# Minibinder replacements at the surface of a 4,5-dioxygenase

The target was a 4,5-dioxygenase from Vibrionaceae.

Target sequence: MQLNENRQYPQNLHHHYHAHVYFDSSSAAFAQQLRESIHHQLGVEIGRFHRKKVGPHTMWSYQILFQKNNFDTVVNWLELQRKHLSILIHGVTGDDYLDHTDNAYWLGESVELDLSAFTASPKMT

Starting binder sequence: SEEEMVEDMLAMLDFMEQMMAPPAESPEEEAERPIKGPFAGMSPEERDQLRAQIKERQRQLLELLERLRAQ

Computed backbone of the complex, before any changes:
Amino acid sequence: MQLNENRQYPQNLHHHYHAHVYFDSSSAAFAQQLRESIHHQLGVEIGRFHRKKVGPHTMWSYQILFQKNNFDTVVNWLELQRKHLSILIHGVTGDDYLDHTDNAYWLGESVELDLSAFTASPKMT
Amino acid sequence: SEEEMVEDMLAMLDFMEQMMAPPAESPEEEAERPIKGPFAGMSPEERDQLRAQIKERQRQLLELLERLRAQ
Repeated sequence: MQLNENRQYPQNLHHHYHAHVYFDSSSAAFAQQLRESIHHQLGVEIGRFHRKKVGPHTMWSYQILFQKNNFDTVVNWLELQRKHLSILIHGVTGDDYLDHTDNAYWLGESVELDLSAFTASPKMT
Repeated sequence: SEEEMVEDMLAMLDFMEQMMAPPAESPEEEAERPIKGPFAGMSPEERDQLRAQIKERQRQLLELLERLRAQ
């Protein structure tokens, strides 16, 4: 008997969260439709729709910002609606490396992150 | 191209904003935060000021991008 005790849902351990919806050119139309549904049905803050890699994200993406008080609603809704898109859920604690490793959970297939993005300081021009 | 440069700058600012934690909900939450990376050593007020500067720069770049796309 093999026990698969991996987590299916992230635990609500933090005060603040981001989700990142990943897509590529073949799934971009659905990702945009999903983004509109998120806006209209969840009413959470949503970031820019990126057709390029941003920071540690190695696929195209957009982010969703939510809090401890709507964590279960947002995460459950995303799991039910995402179809085949991968979604990263992570805490926003002030430690970005930890937030994208130990404080991170995946809905669907995980995407390899470029964690070197957290060892170099971004600069404003 | 100039448009691509502006899009790259916006992506960088969006990444900086993604790394910033929102204002703490309580003094207890603030005291527990391990603020690391480029924002280490900043007070909550300094982080709020930086967040406002990022948002203003994003607004300016979006205006520029709109003008470039209209050419």

All structures and binding effects described here were predicted rather than measured, and experiments might give different answers.

## Helix 1 and the segment that follows it

The first mutant, M12E in binder helix 1, had much lower predicted affinity than the starting design. M12 had only grazed target P122 and K123, yet with glutamate there the binder could not be placed reliably on the target. Such light contact did not account for the result, although a charge may have been poorly tolerated where a nonpolar side chain had been. The starting design remained the current lead.

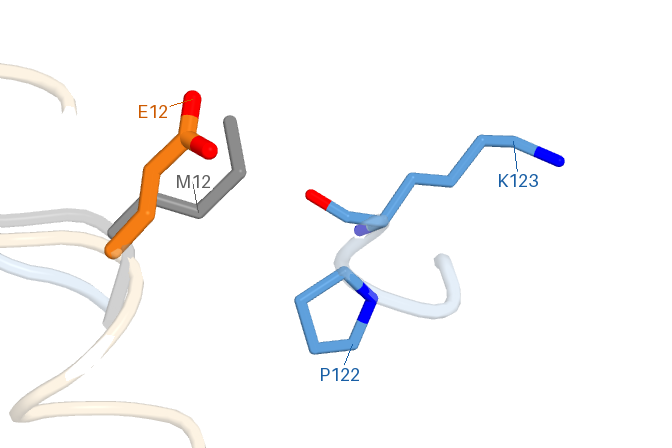
Binder M12E overlaid on the earlier pose near target P122 and K123, with the old side chain in gray, the new one in orange and target residues in blue. Each close-up shows one of several predicted models, with close polar atoms joined by dashes; the description keeps to bonds found in a majority of the models.

With A21F+E29N, computed binding went down sharply. Loop residue A21 had lightly touched target V92 and G94, while E29 in helix 2 had rested against target H15 and H16 and hydrogen-bonded to H16. The mutant had no dependable binding geometry. Phenylalanine may have crowded the loop, or the shorter, neutral asparagine may have suited the histidines less well, but the two effects could not be separated.

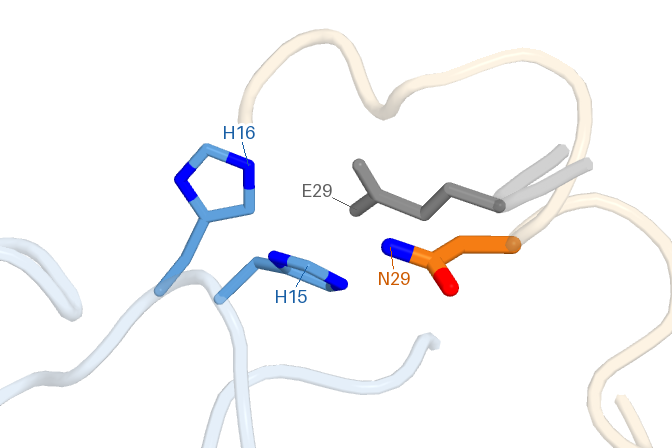
Binder E29N beside target H15 and H16.

E7R, a charge reversal in helix 1, was expected to reduce affinity greatly. E7 had formed a salt bridge with target K52, and the mutant's position on the target was uncertain. Arginine and lysine are both positive, so the replacement probably turned an attraction into a repulsion.

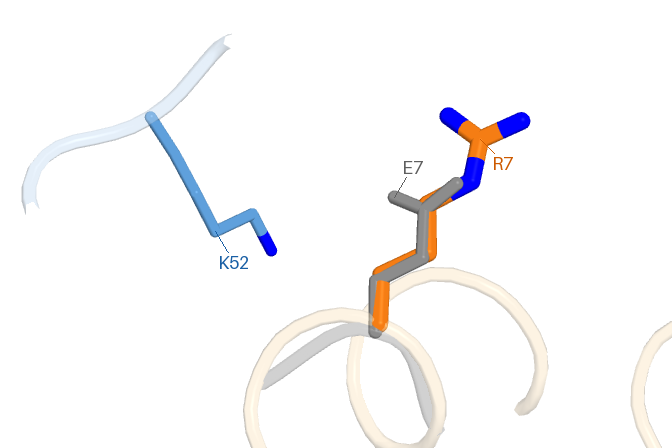
Binder E7R superimposed on the earlier pose next to target K52.

## The loop after helix 2 and the patch around binder F15

P34N, in the loop after helix 2, gave higher predicted affinity and became the current lead. Proline had simply lain against target T93 and D95. Asparagine made backbone-to-backbone hydrogen bonds with both, as well as a further hydrogen bond to D95. Proline lacks a backbone NH and restricts the shape of the chain, so replacing it plausibly let the two loops pair. Elsewhere, binder L13 lost its contact with target M124.

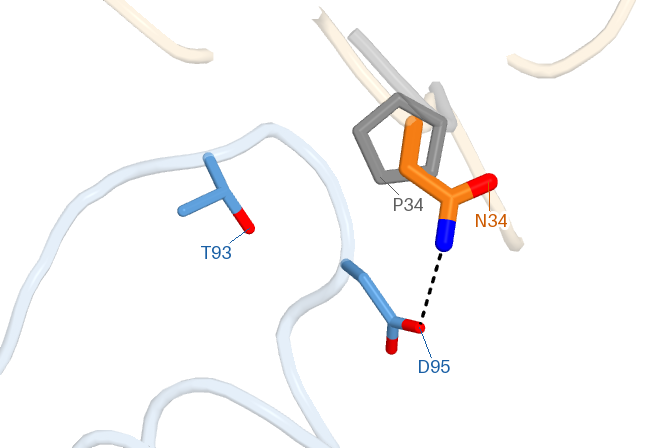
Binder P34N with target T93 and D95.

When F15L was added in helix 1, the modelled interface deteriorated badly, and the replacement was dropped. F15 had spread across target G55, P56, A117 and F118, whereas leucine reached only G55. Both side chains are hydrophobic, which suggested that this patch needed the size and flat face of the ring to span its separate stretches of target chain.

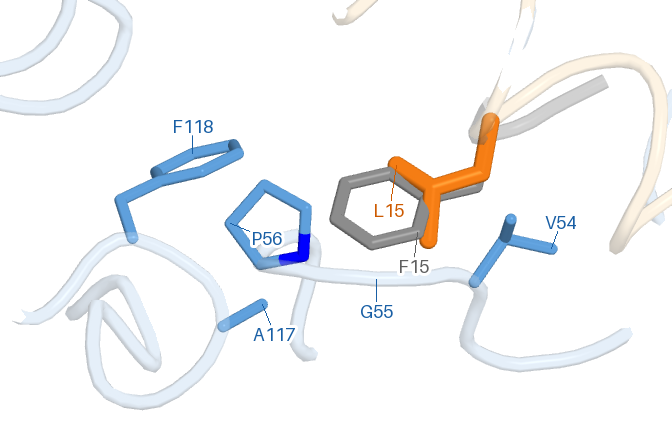
Binder F15L among target V54, G55, P56, A117 and F118.

Computed binding went up with A11S+R33Y, and both replacements joined P34N in the current lead. In helix 1, serine skimmed target H50, K52 and V54 just as alanine had. In the loop, R33 had scarcely met target H16 and T93, but tyrosine settled against both and hydrogen-bonded to H16. Its rigid ring and hydroxyl offer contact surface and polar bonding together, a useful combination beside histidine. The contacts pointed toward Y33, although neither replacement was tried alone.

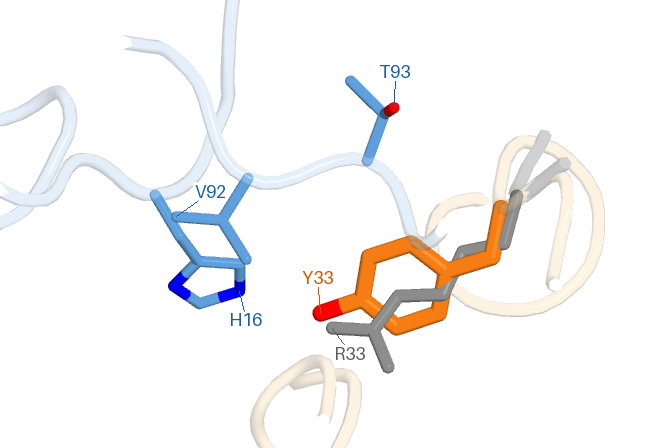
Binder R33Y near target H16, V92 and T93.

## Around binder M12 and Q18

M12E+A21V left predicted affinity far below that of the current lead. In that lead, M12 had no consistent target partner and A21 only brushed target V92 and G94. No convincing complex emerged for the mutant. Branched valine might have strained the loop, but M12E had already been damaging by itself, so valine's part was unknown.

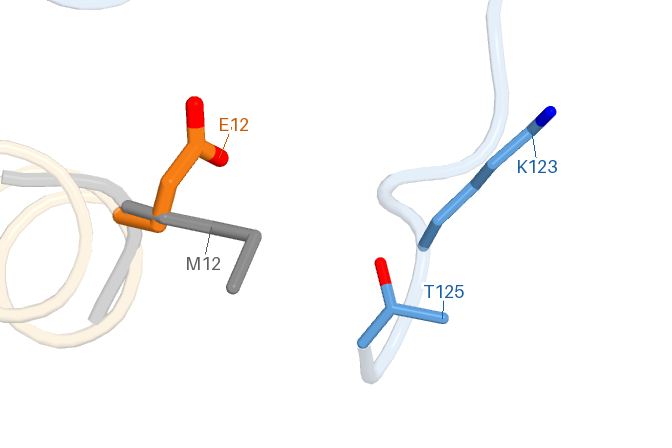
Binder M12E overlaid on the earlier pose with target K123 and T125.

With Q18I+R51H, computed binding was about the same, and the current lead was kept. Q18 in helix 1 had hydrogen-bonded to target H57 and leaned on target Q63. Isoleucine gave up the H57 bond, but lay against target V54 and Q63 and made a hydrogen bond to Q63 involving the backbone. Binder position 51, in helix 3, had no lasting target contact as either arginine or histidine.

The nearby polar contacts also shifted. Target K52 gained a hydrogen bond from binder S11 and a salt bridge from binder D14 while losing its bridge to binder D8, and D14 lost its hydrogen bond to target H50. Gains and losses may have roughly cancelled.

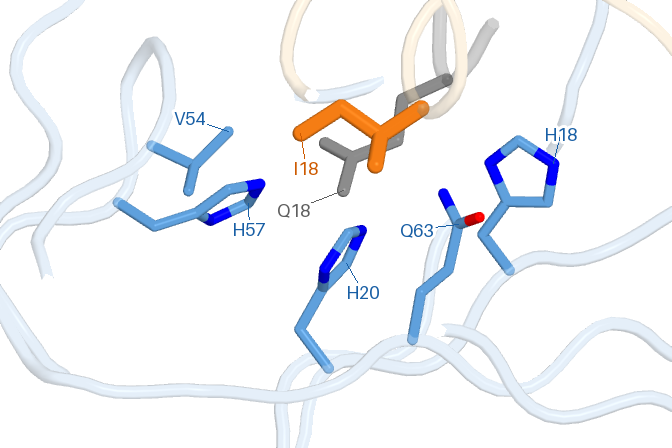
Binder Q18I surrounded by target H18, H20, V54, H57 and Q63.

Q18R+E32N was expected to reduce affinity severely. It altered the glutamine bonded to target H57 and the helix 2 glutamate hydrogen-bonded to target H15, and the binder no longer had a well-defined placement. Arginine may have been too long or too positive for its histidine-rich surroundings, and asparagine may have fallen short of H15. Either or both could have been responsible.

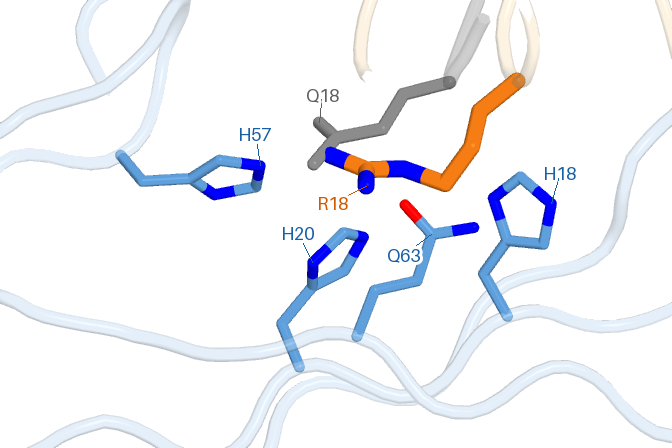
Binder Q18R superimposed on the earlier pose among target H18, H20, H57 and Q63.

M12E was then made alone on the current lead, and computed binding fell steeply. The bound arrangement was again uncertain, even though M12 had no regular target contact to lose. The cause may have lain within the binder: methionine could have helped hold helix 1 in place, or glutamate could have repelled the binder's own D8, one turn away.

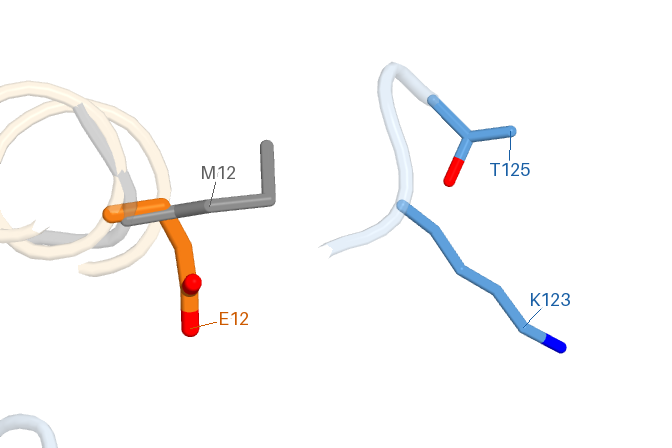
Binder M12E placed on the earlier pose beside target K123 and T125.

For Q18I alone, predicted affinity was much lower. Isoleucine stayed against target Q63 but lost the hydrogen bond to target H57, while binder E7 gained a backbone hydrogen bond with target K52. The V54 contact and Q63 hydrogen bond of Q18I+R51H were absent, so losing the H57 bond may have been costly unless other contacts compensated. How R51H, with no stable target contact of its own, made that difference was unclear.

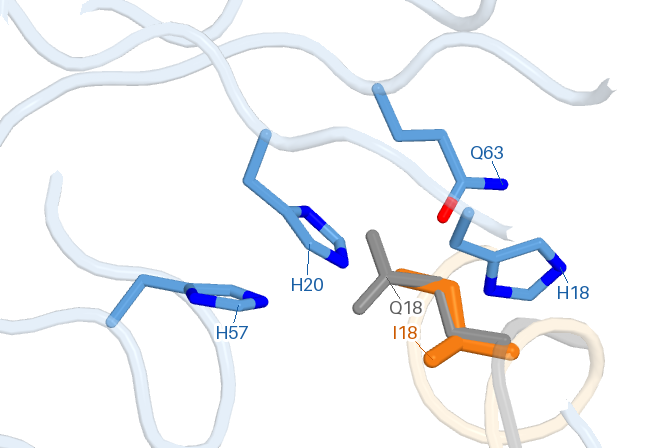
Binder Q18I with target H18, H20, H57 and Q63.

Under M12E+E32G, the modelled interface deteriorated greatly. M12 had no persistent partner on the target, E32 had hydrogen-bonded to target H15, and the mutant could not be positioned with any certainty. Glycine removed that bonding side chain and tends to loosen helices. Since M12E alone produced a large loss, however, this mutant could not establish that E32 mattered.

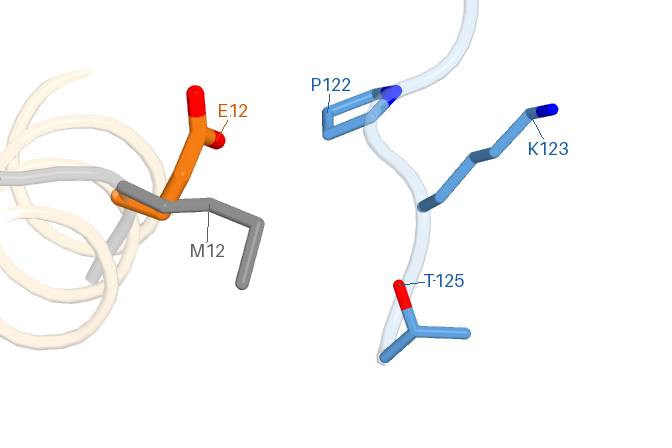
Binder M12E overlaid on the earlier pose near target P122, K123 and T125.

## The periphery and the polar contacts of helix 1

A24P, in the loop between helices 1 and 2, sent computed binding far down. Neither alanine nor proline kept contact with the target, so the contacts offered no explanation. Proline may have restricted the loop that sets the angle between those helices, both of which met the target.

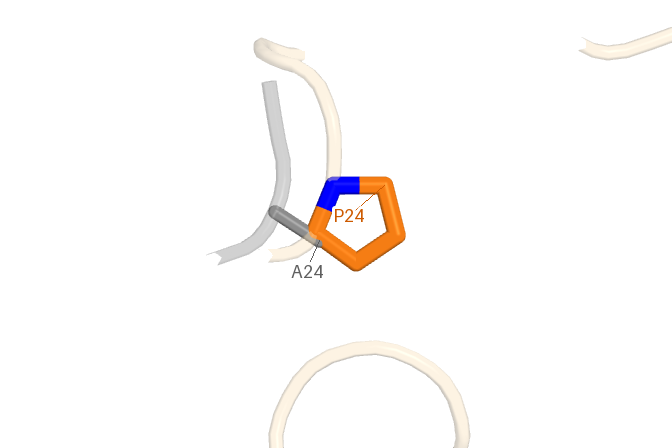
Binder A24P, with no target residue near enough to be drawn.

The mutant D8A+M12E had far lower predicted affinity than the current lead. Alanine removed the helix 1 carboxylate that had formed a salt bridge with target K52, and no trustworthy complex was obtained. Losing that attraction could have hurt, but any such effect was confounded with that of M12E.

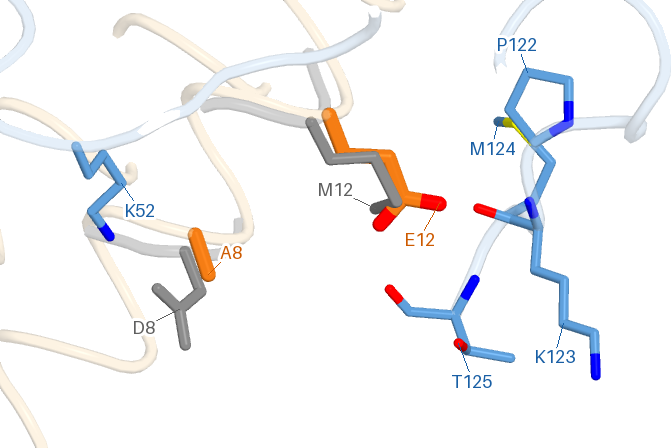
Binder D8A+M12E superimposed on the earlier pose with target K52, P122, K123, M124 and T125.

D48A left predicted affinity essentially unchanged and was not carried forward. This position in binder helix 3 had no sustained target contact before or after. Binder E17 came close to the similarly charged target E45, with no evident net penalty.

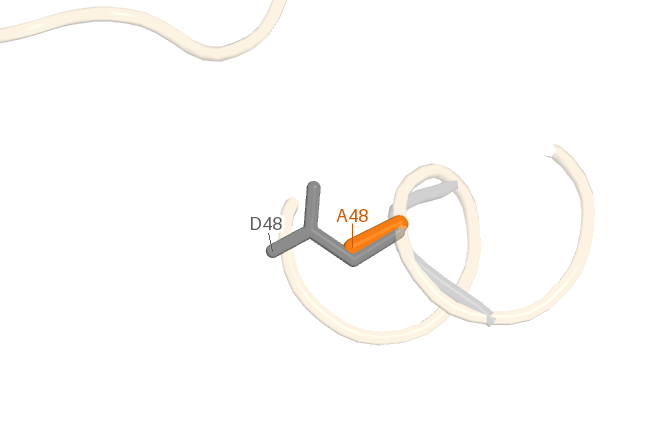
Binder D48A, with no target residue within drawing distance.

D14Q in helix 1 was expected to reduce affinity substantially. D14 had formed a salt bridge with target R48 and had both touched and hydrogen-bonded to target H50. With glutamine, the binder's placement became unreliable. Glutamine can still form hydrogen bonds, but it is neutral and longer, so the site probably depended on aspartate's charge, its reach or both.

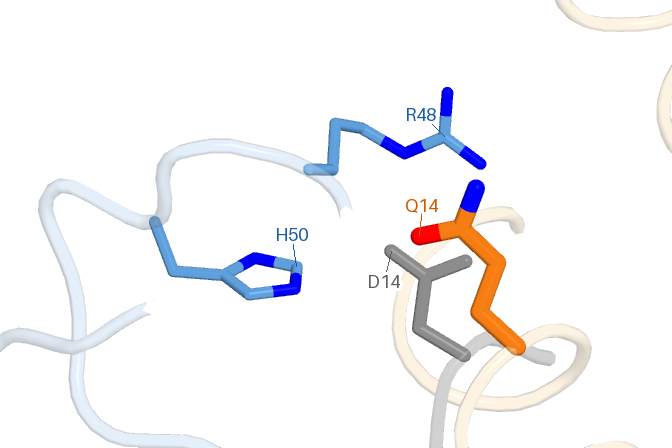
Binder D14Q overlaid on the earlier pose beside target R48 and H50.

With M12E+Q18I, computed binding went down by a wide margin. E12 grazed target K123, and I18 sat against target H18 and Q63 without the bond to H57. Binder L10 gained contact with target R48, while binder D14 lost its hydrogen bond to target H50. Each replacement had been unfavorable alone, and the new contacts apparently did not make up for them.

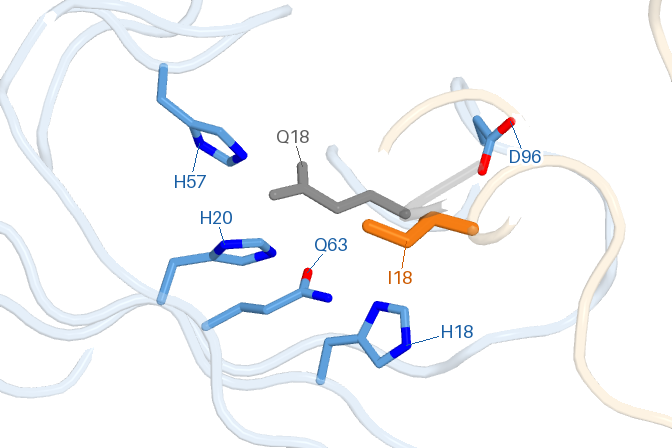
Binder Q18I among target H18, H20, H57, Q63 and D96.

## The interface as a whole

The best design overall carried A11S+R33Y+P34N. Its predicted affinity was much higher than that of the starting design, and its interface was modelled with confidence.

Final binder sequence: SEEEMVEDMLSMLDFMEQMMAPPAESPEEEAEYNIKGPFAGMSPEERDQLRAQIKERQRQLLELLERLRAQ

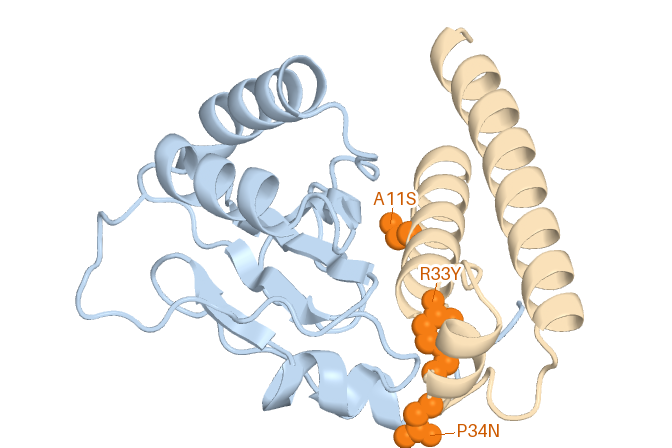
The whole final complex, with the target in pale blue, the binder in pale orange and the side chains changed by A11S+R33Y+P34N as orange spheres.

Along helix 1, the predictions favored acidic side chains facing the target's basic ones: binder D14 at target R48 and H50, and binder D8 at target K52. They also favored glutamate over arginine at binder position 7, although its salt bridge was not among the final contacts. Further along, they preferred an aromatic ring at position 15, covering target G55, P56, A117 and F118, and a neutral, hydrogen-bonding glutamine at position 18, beside target H57 and Q63.

In the loop after helix 2, the predictions favored asparagine at position 34, with a backbone able to pair with target T93 and D95. Tyrosine at position 33, against target H16 and T93, was favored in combination with S11. Binder E29 and E32 bonded to target H16 and H15, respectively, but were never changed alone. Binder M19, P22, K36 and L62 also contributed contacts and were never varied.

The predictions argued against reversing the charge of binder E7, neutralizing D14, shrinking F15 or removing the polar group of Q18 without compensation. They also disfavored glutamate at binder position 12 and proline at position 24, even though those positions had little or no contact with the target.